A binder at this site on the DUF424 domain-containing protein faces a mixed chemical problem. A strand offers backbone groups that need hydrogen-bond partners, hydrophobic side chains nearby invite burial, and charged residues need either water or a suitable partner. A single nanobody surface has to accommodate all three.

The target sequence is: MPIRMKVYHRGKETLVAAADADLIGKTFREGKLKIEVGKFYEGDVVTEEAFLDHLKLATIGNFVGKETIDAAKRGGYASDDGVLWIGGVPHAQYVLMIG

The starting nanobody is: QVQLVESGGGLVQPGGSLRLSCAASGFSFLRYNMNWVRQPPGKGLEWVSGINNIGTITTYADSVEGRFTIIRDNDKKMVYLQMTSLKTEDTAVYYCAKDKVPGPFPPPPDREFDSEGQGTQVTVSS

Predicted starting complex, target first:
């Protein structure tokens, strides 16, 4: 499963948004929660190595899908207890603690 | 310092619509989940809706589900609440609220909020 990745710069923040390619364009719901895997994640196809290299410079990460999150876990940017499941789709975030 | 400035309130008939706005400054907006809370006349604060830091995950109180939509614009540092099918029980002062710390979404029901603004009055009356 390809990983799609997009990088955003906002002030001092560098955000890496990444998702499993087959999830992009879809919306998932469970209970009161809704996740939209929209254009925010619609970036370049990247290897796991490239994905993790970008995360070294990131202050924020936002990951959707099993393949993307497993890659982030291998790099130390996500953990099992930080995964939120919505309609069978996992989401995790990474926030670099700067201060 | 954290500043949250709410606007867009007003008097509207039942069934009507309003869009509330919240201008945020003084903190790293992209790191924080954001919320709307409201205070009906003579009552305590009631959580209305939340949105994660990047705006891709949303959640709503049962009383507003299907009628209200929370939106954020991280470039403009704005949070919005699009309200439709308004009812008299929606009458309240509405506050924009930042989660106290960057943290998991959705917030636990008793999560602390920073609501620093004056709020905006919504009155739904015939």
């Amino acid at each position: 499963m390809p990983i799609r990745m997009k990088v955003y710069h906002r002030g001092k923040e560098t955000l890496v948004a990444a998702a499993d390619a087959d999830l992009i364009g879809k919306t998932f719901r469970e209970g009161k929660l809704k996740i939209e895997v929209g254009k925010f994640y619609e970036g370049d196809v990247v290897t796991e190595e490239a994905f993790l290299d970008h995360l070294k410079l990131a202050t924020i990460g936002n990951f959707v899908g099993k393949e993307t999150i497993d890659a982030a876990k291998r790099g130390g940017y996500a953990s099992d207890d930080g995964v939120l499941w919505i309609g069978g789709v996992p989401h995790a975030q990474y926030v670099l603690m700067i201060g | 310092q954290v500043q949250l400035v709410e606007s867009g309130g007003g008097l509207v008939q039942p069934g009507g619509s309003l869009r509330l706005s919240c201008a945020a400054s003084g903190f790293s907006f992209l790191r924080y989940n954001m919320n709307w809370v409201r205070q009906p006349p003579g009552k305590g604060l009631e959580w209305v809706s939340g949105i994660n830091n990047i705006g891709t995950i949303t959640t709503y109180a049962d009383s507003v589900e299907g009628r209200f939509t929370i939106i954020r614009d991280n470039d403009k540092k704005m949070v919005y609440l699009q309200m439709t099918s308004l009812k008299t029980e929606d009458t309240a002062v509405y506050y924009c609220a930042k989660d106290k710390v960057p943290g998991p979404f959705p917030p636990p029901p008793d999560r602390e909020f920073d609501s620093e603004g004056q709020g905006t009055q919504v009155t739904v009356s015939s």

All structures and outcomes here are computational predictions, judged at the binding interface rather than measured. Numbering is sequential along each chain and follows no antibody scheme.

Initially, binder T56 and T58 pair backbone to backbone with target E36 and K34, while binder L30, I54, I57 and P106 supply hydrophobic contacts. Binder R31, D62 and D75 form salt bridges with target E13, K32 and R10, respectively. Each variant is built on the best design so far, called the reference, and compared with it.

## Variant 1: T56W

The T56W variant is predicted to be a far worse binder than the reference. Threonine pairs with the backbone of target E36, rests against F40 and Y41, and hydrogen-bonds to Y41. With tryptophan, the binder cannot be placed reliably. The indole may be too bulky for this spot, and T56 stays.

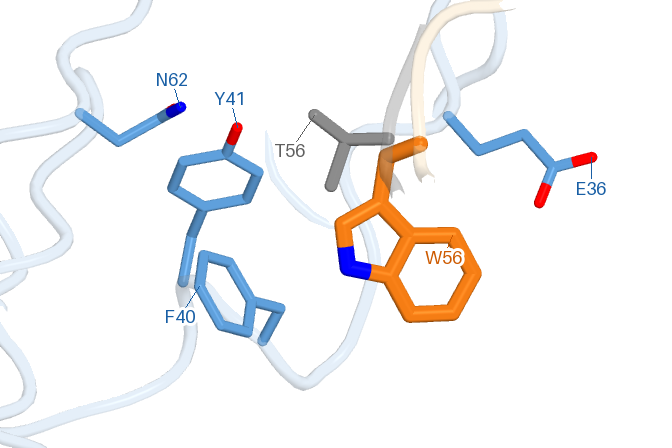
T56W is shown near target E36, F40, Y41 and N62, with the old side chain gray, the new one orange and target residues blue. Here and below, any dashes link polar atoms that lie close in one sampled model; the discussion ignores those that don't recur across predictions.

## Variant 2: N53F, T58A and T59N

Once N53F, T58A and T59N are introduced, predicted binding becomes much weaker. In the reference, binder N53 only grazes target I60, N62 and Q93, while binder T58 and T59 hold the target backbone at K34 and K32. No dependable complex emerges, and this variant cannot apportion the blame. None of its replacements is kept.

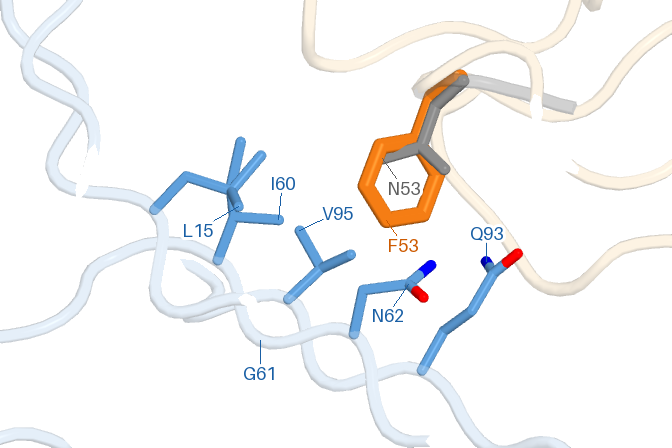
N53F is shown with target L15, I60, N62, Q93 and V95.

## Variant 3: S28K

For S28K, the computed effect on binding is favorable. Serine hydrogen-bonds to target E13, whereas the longer lysine reaches the backbone of target G99. Binder L30 gains contact with target E13, binder R31 with V95, and binder N33 hydrogen-bonds to Q93. Both the added reach and these neighboring gains may contribute. This variant becomes the reference.

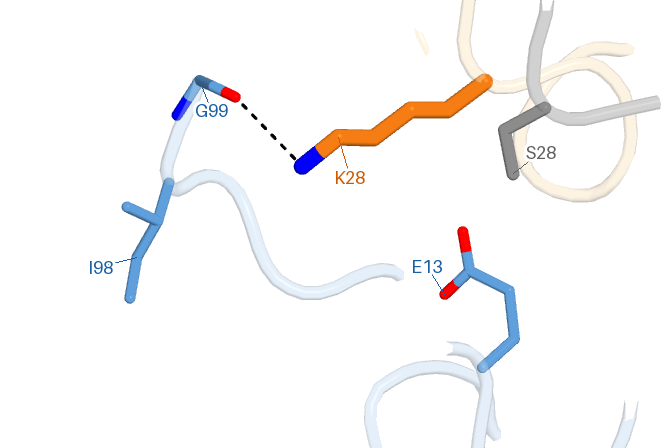
S28K is shown with target E13, I98 and G99.

## Variant 4: R31G

Think of R31G as a large downgrade to predicted binding. Arginine does several jobs on the target: it forms a salt bridge with E13, hydrogen-bonds to the L96 backbone, and lies against I60 and V95. Glycine scarcely reaches that surface. Binder K28 leaves target G99 to take over the E13 and L96 bonds, apparently without compensating, and binder T56 loses its backbone pairing. R31 stays.

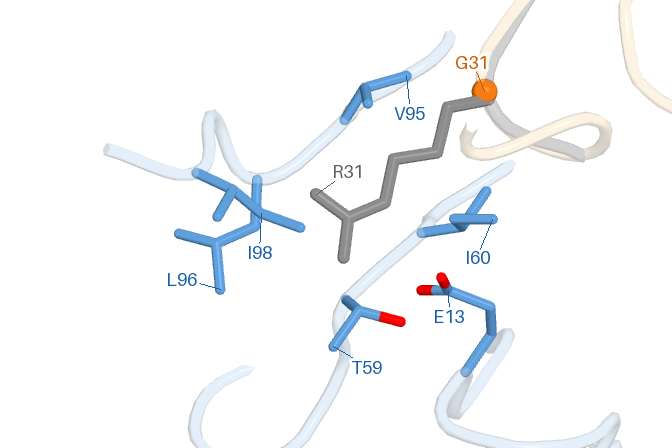
R31G is shown with target E13, I60, V95 and L96.

## Variant 5: R31I

The R31I variant is modelled as a worse binder than the reference. Isoleucine keeps contact with target I60 but cannot make arginine's polar bonds, and binder K28 again picks up target E13. The milder loss than with glycine suggests that packing is part of arginine's job, with its charged tip supplying more. The reference is unchanged.

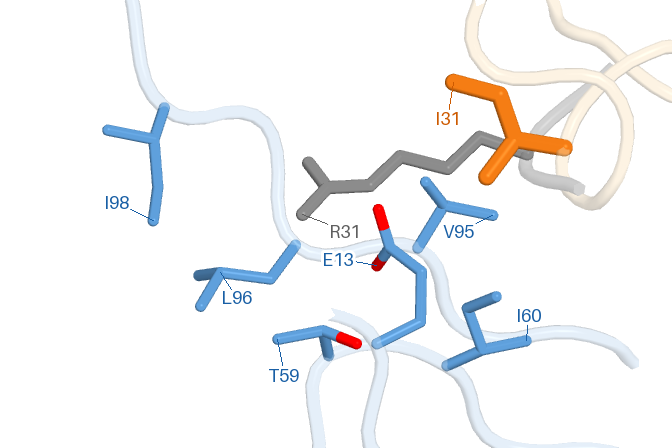
R31I is shown with target E13, I60, V95 and L96.

## Variant 6: I54L, T56F and P104F

With I54L, T56F and P104F in place, binding is expected to be much weaker. The original residues touch separate parts of the target: I54 meets L15, F40 and N62, T56 meets E36, F40 and Y41, and P104 meets G82. The variant has no trustworthy binding geometry to inspect. An aromatic ring at position 56 recalls T56W, but its effect is not isolated here. All three are dropped.

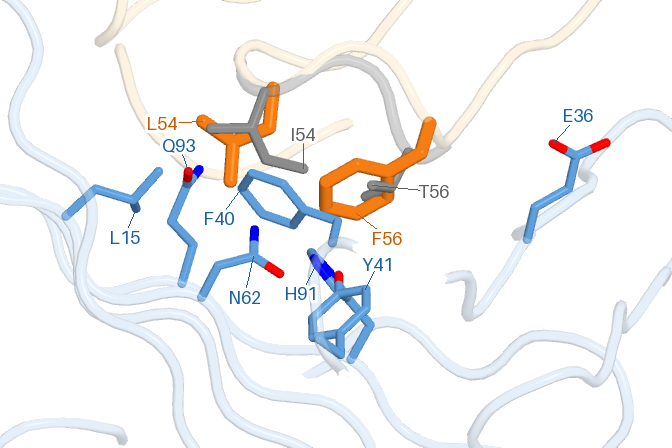
T56F and I54L are shown with target L15, E36, F40, Y41 and N62.

## Variant 7: I54L

For I54L alone, the prediction is strongly unfavorable. Leucine touches the same target residues as isoleucine, L15, F40 and N62, yet nearby binder T56 loses its contact with target F40 and its hydrogen bond to Y41. Moving the side-chain branch outward may disturb the local fit, a reminder that isomers need not be interchangeable. I54 stays.

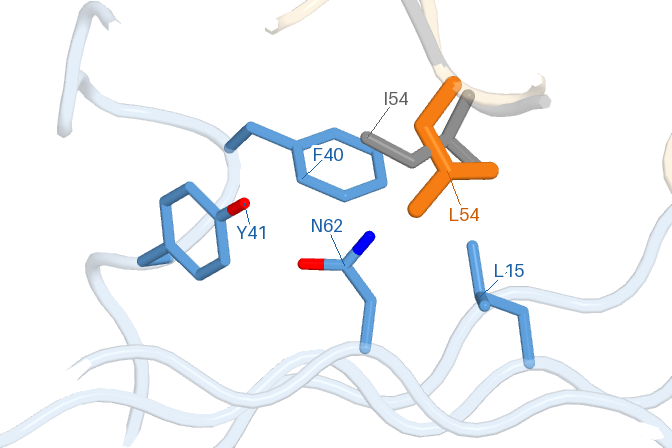
I54L is shown with target L15, F40, Y41 and N62.

## Variant 8: T59D

T59D amounts to a downgrade in computed binding. Aspartate still lies against target L33 but loses threonine's hydrogen bond to the target K32 backbone, and binder N52 loses its bond to target Q93. One possible cost is drawing a carboxylate out of water beside a hydrophobic leucine. The replacement is set aside.

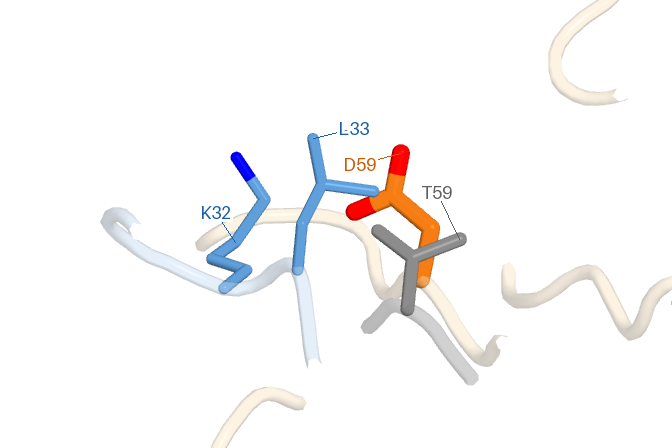
T59D is shown with target K32 and L33.

## Variant 9: F105Y

The F105Y variant is predicted to bind less well than the reference. Phenylalanine rests on target L84, whereas tyrosine sits against target L33. Binder N53 replaces N33 and N52 as the partner of target Q93, and binder T56 loses its bond to target Y41. The added hydroxyl may suit this hydrophobic patch poorly. F105 stays.

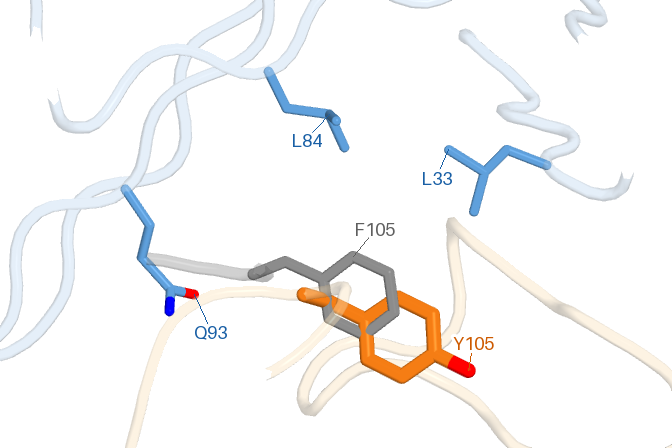
F105Y is shown with target L33, L84 and Q93.

## Variant 10: P102F

Once P102F is introduced, the nanobody is predicted to bind more tightly. Proline contacts target V95 and M97, while phenylalanine covers target Q93 and V95. Binder N53 takes over the Q93 hydrogen bond from N33 and N52, but that also happens with F105Y, so the ring's broad packing surface is the likelier benefit. The new reference carries S28K and P102F.

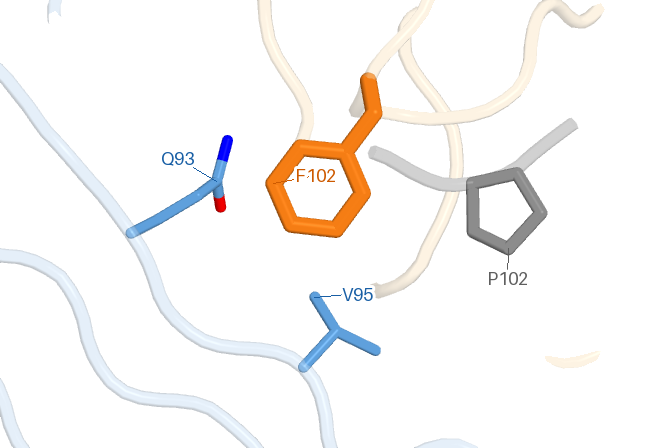
P102F is shown with target Q93 and V95, with the old binder overlaid on the new pose.

## Variant 11: T58A

The computed verdict on T58A is strongly unfavorable. Threonine pairs backbone to backbone with target K34, and with alanine no reliable complex is found. Alanine has the same backbone groups, so the contact alone does not explain this. Threonine's beta-branched side chain may favor the extended shape that pairing requires. This replacement could by itself account for variant 2, and it is discarded.

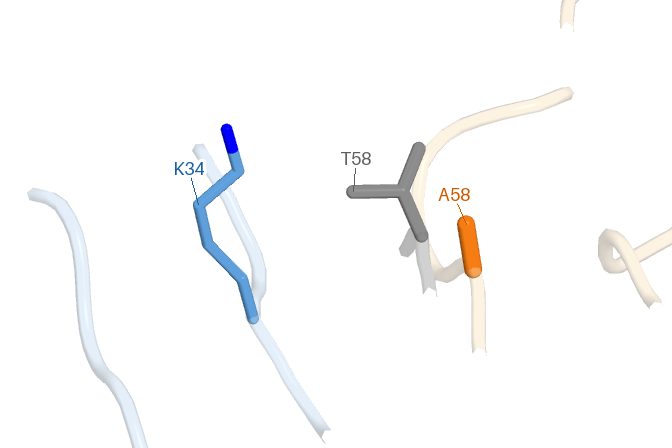
T58A is shown with target K34.

## Variant 12: N52S, N53G and P106S

Think of N52S, N53G and P106S together as a large downgrade to modelled binding. In the reference, binder N52 brushes target H91, N53 hydrogen-bonds to target Q93, and P106 leans on target L33. None of the smaller residues holds a lasting contact, although binder P107 takes up L33. Lost contacts and looser loops are both plausible causes, and the reference stands.

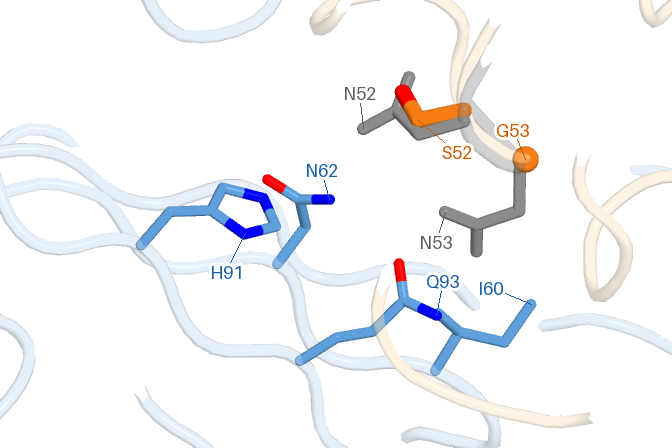
N53G and N52S are shown with target I60, N62, H91 and Q93.

## Variant 13: T59G

The T59G variant is predicted to be about as good a binder as the reference. Glycine gives up threonine's hydrogen bond to the target K32 backbone, but binder Y60 now pairs its own backbone with K32, which may offset the loss. No such substitute bond appears with T59D. Without a gain, the reference keeps T59.

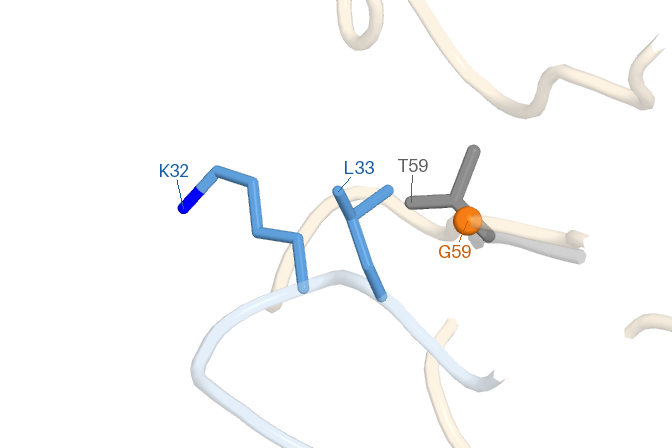
T59G is shown with target K32 and L33.

## Variant 14: T56D, I57L and T58E

With T56D, I57L and T58E introduced, predicted binding becomes much weaker. Binder D56 touches target I35 and hydrogen-bonds to Y41, while binder L57 keeps target I35 and I86 but loses H91. Positions 56 and 58 both lose their backbone pairing, with target E36 and K34. That unzipping probably drives the loss, though no single replacement can be blamed. None is kept.

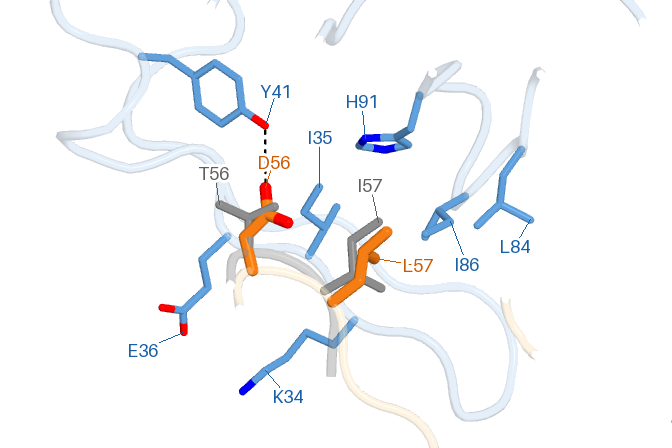
T56D and I57L are shown with target K34, I35, E36, Y41, I86 and H91.

## Variant 15: T56L, T58D and T59Q

For T56L, T58D and T59Q together, the predicted effect is strongly unfavorable. Binder L56 still rests on target F40 and Y41, but the hydrogen bonds to the target backbone at E36, K34 and K32 all disappear. Hydrophobic contact seemingly cannot stand in for strand pairing. The reference remains as it is.

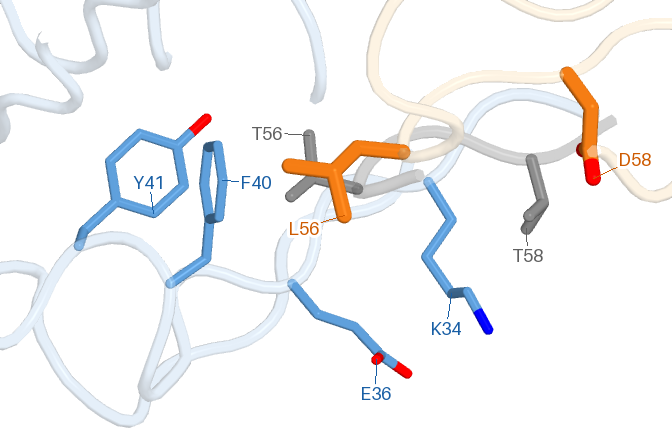
T56L and T58D are shown with target K34, E36, F40 and Y41.

## Variant 16: N33F, T56D and T59G

Think of N33F, T56D and T59G together as an upgrade to predicted binding. Binder D56 keeps the backbone pairing with target E36 and hydrogen-bonds to Y41, though contact with F40 is lost. Binder F33 only skims target Q93, where N33 has no steady contact, and G59 gives up the bond to target K32. Binder L30 and R31 gain contacts with target L15, I60 and Q93, while binder D75 loses its salt bridge to target R10.

T59G alone is neutral, but the gain cannot be assigned to either of the other replacements. Unlike in variant 14, D56 here has I57 and T58 beside it, which may preserve the pairing. All three replacements are carried forward.

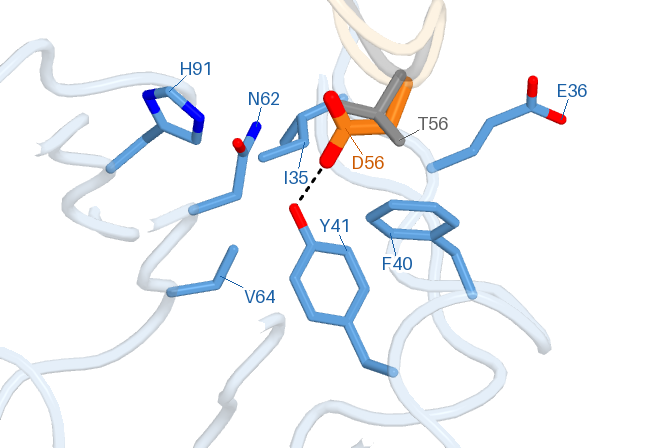
T56D is shown with target I35, E36, F40 and Y41.

## What the target favors

The best design carries S28K, N33F, T56D, T59G and P102F. It is predicted to bind far better than the start, with a confidently modelled interface.

Its sequence is: QVQLVESGGGLVQPGGSLRLSCAASGFKFLRYFMNWVRQPPGKGLEWVSGINNIGDITGYADSVEGRFTIIRDNDKKMVYLQMTSLKTEDTAVYYCAKDKVFGPFPPPPDREFDSEGQGTQVTVSS

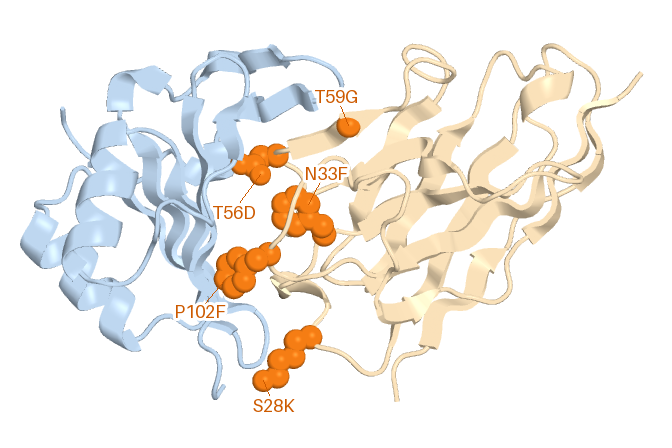
The whole final complex is shown with the target pale blue, the binder pale orange and side chains that differ from the start as orange spheres.

The predictions favor a binder that pairs with the target backbone at E36, K34 and K32, here through binder positions 56, 58 and 60. Threonine is preferred at 58. Position 56 suits a small polar residue able to bond to target Y41, either threonine or, in a suitable setting, aspartate. Position 59 tolerates glycine but fares worse with aspartate.

Around that strand, the favored design has isoleucine at 54 against target F40, isoleucine at 57 against target I35 and I86, and leucine at 30 against target L15 and I60. Phenylalanine is preferred to proline at 102 and to tyrosine at 105. Near target E13, the predictions favor arginine at 31, which combines charge, hydrogen bonding and packing, and lysine at 28, which reaches target G99.

They argue against bulky aromatics at 56, stripping the side chain at 31, shrinking 52, 53 and 106 together, and combinations that unpair the strand. Even conservative-looking replacements such as I54L and T58A carry large predicted costs.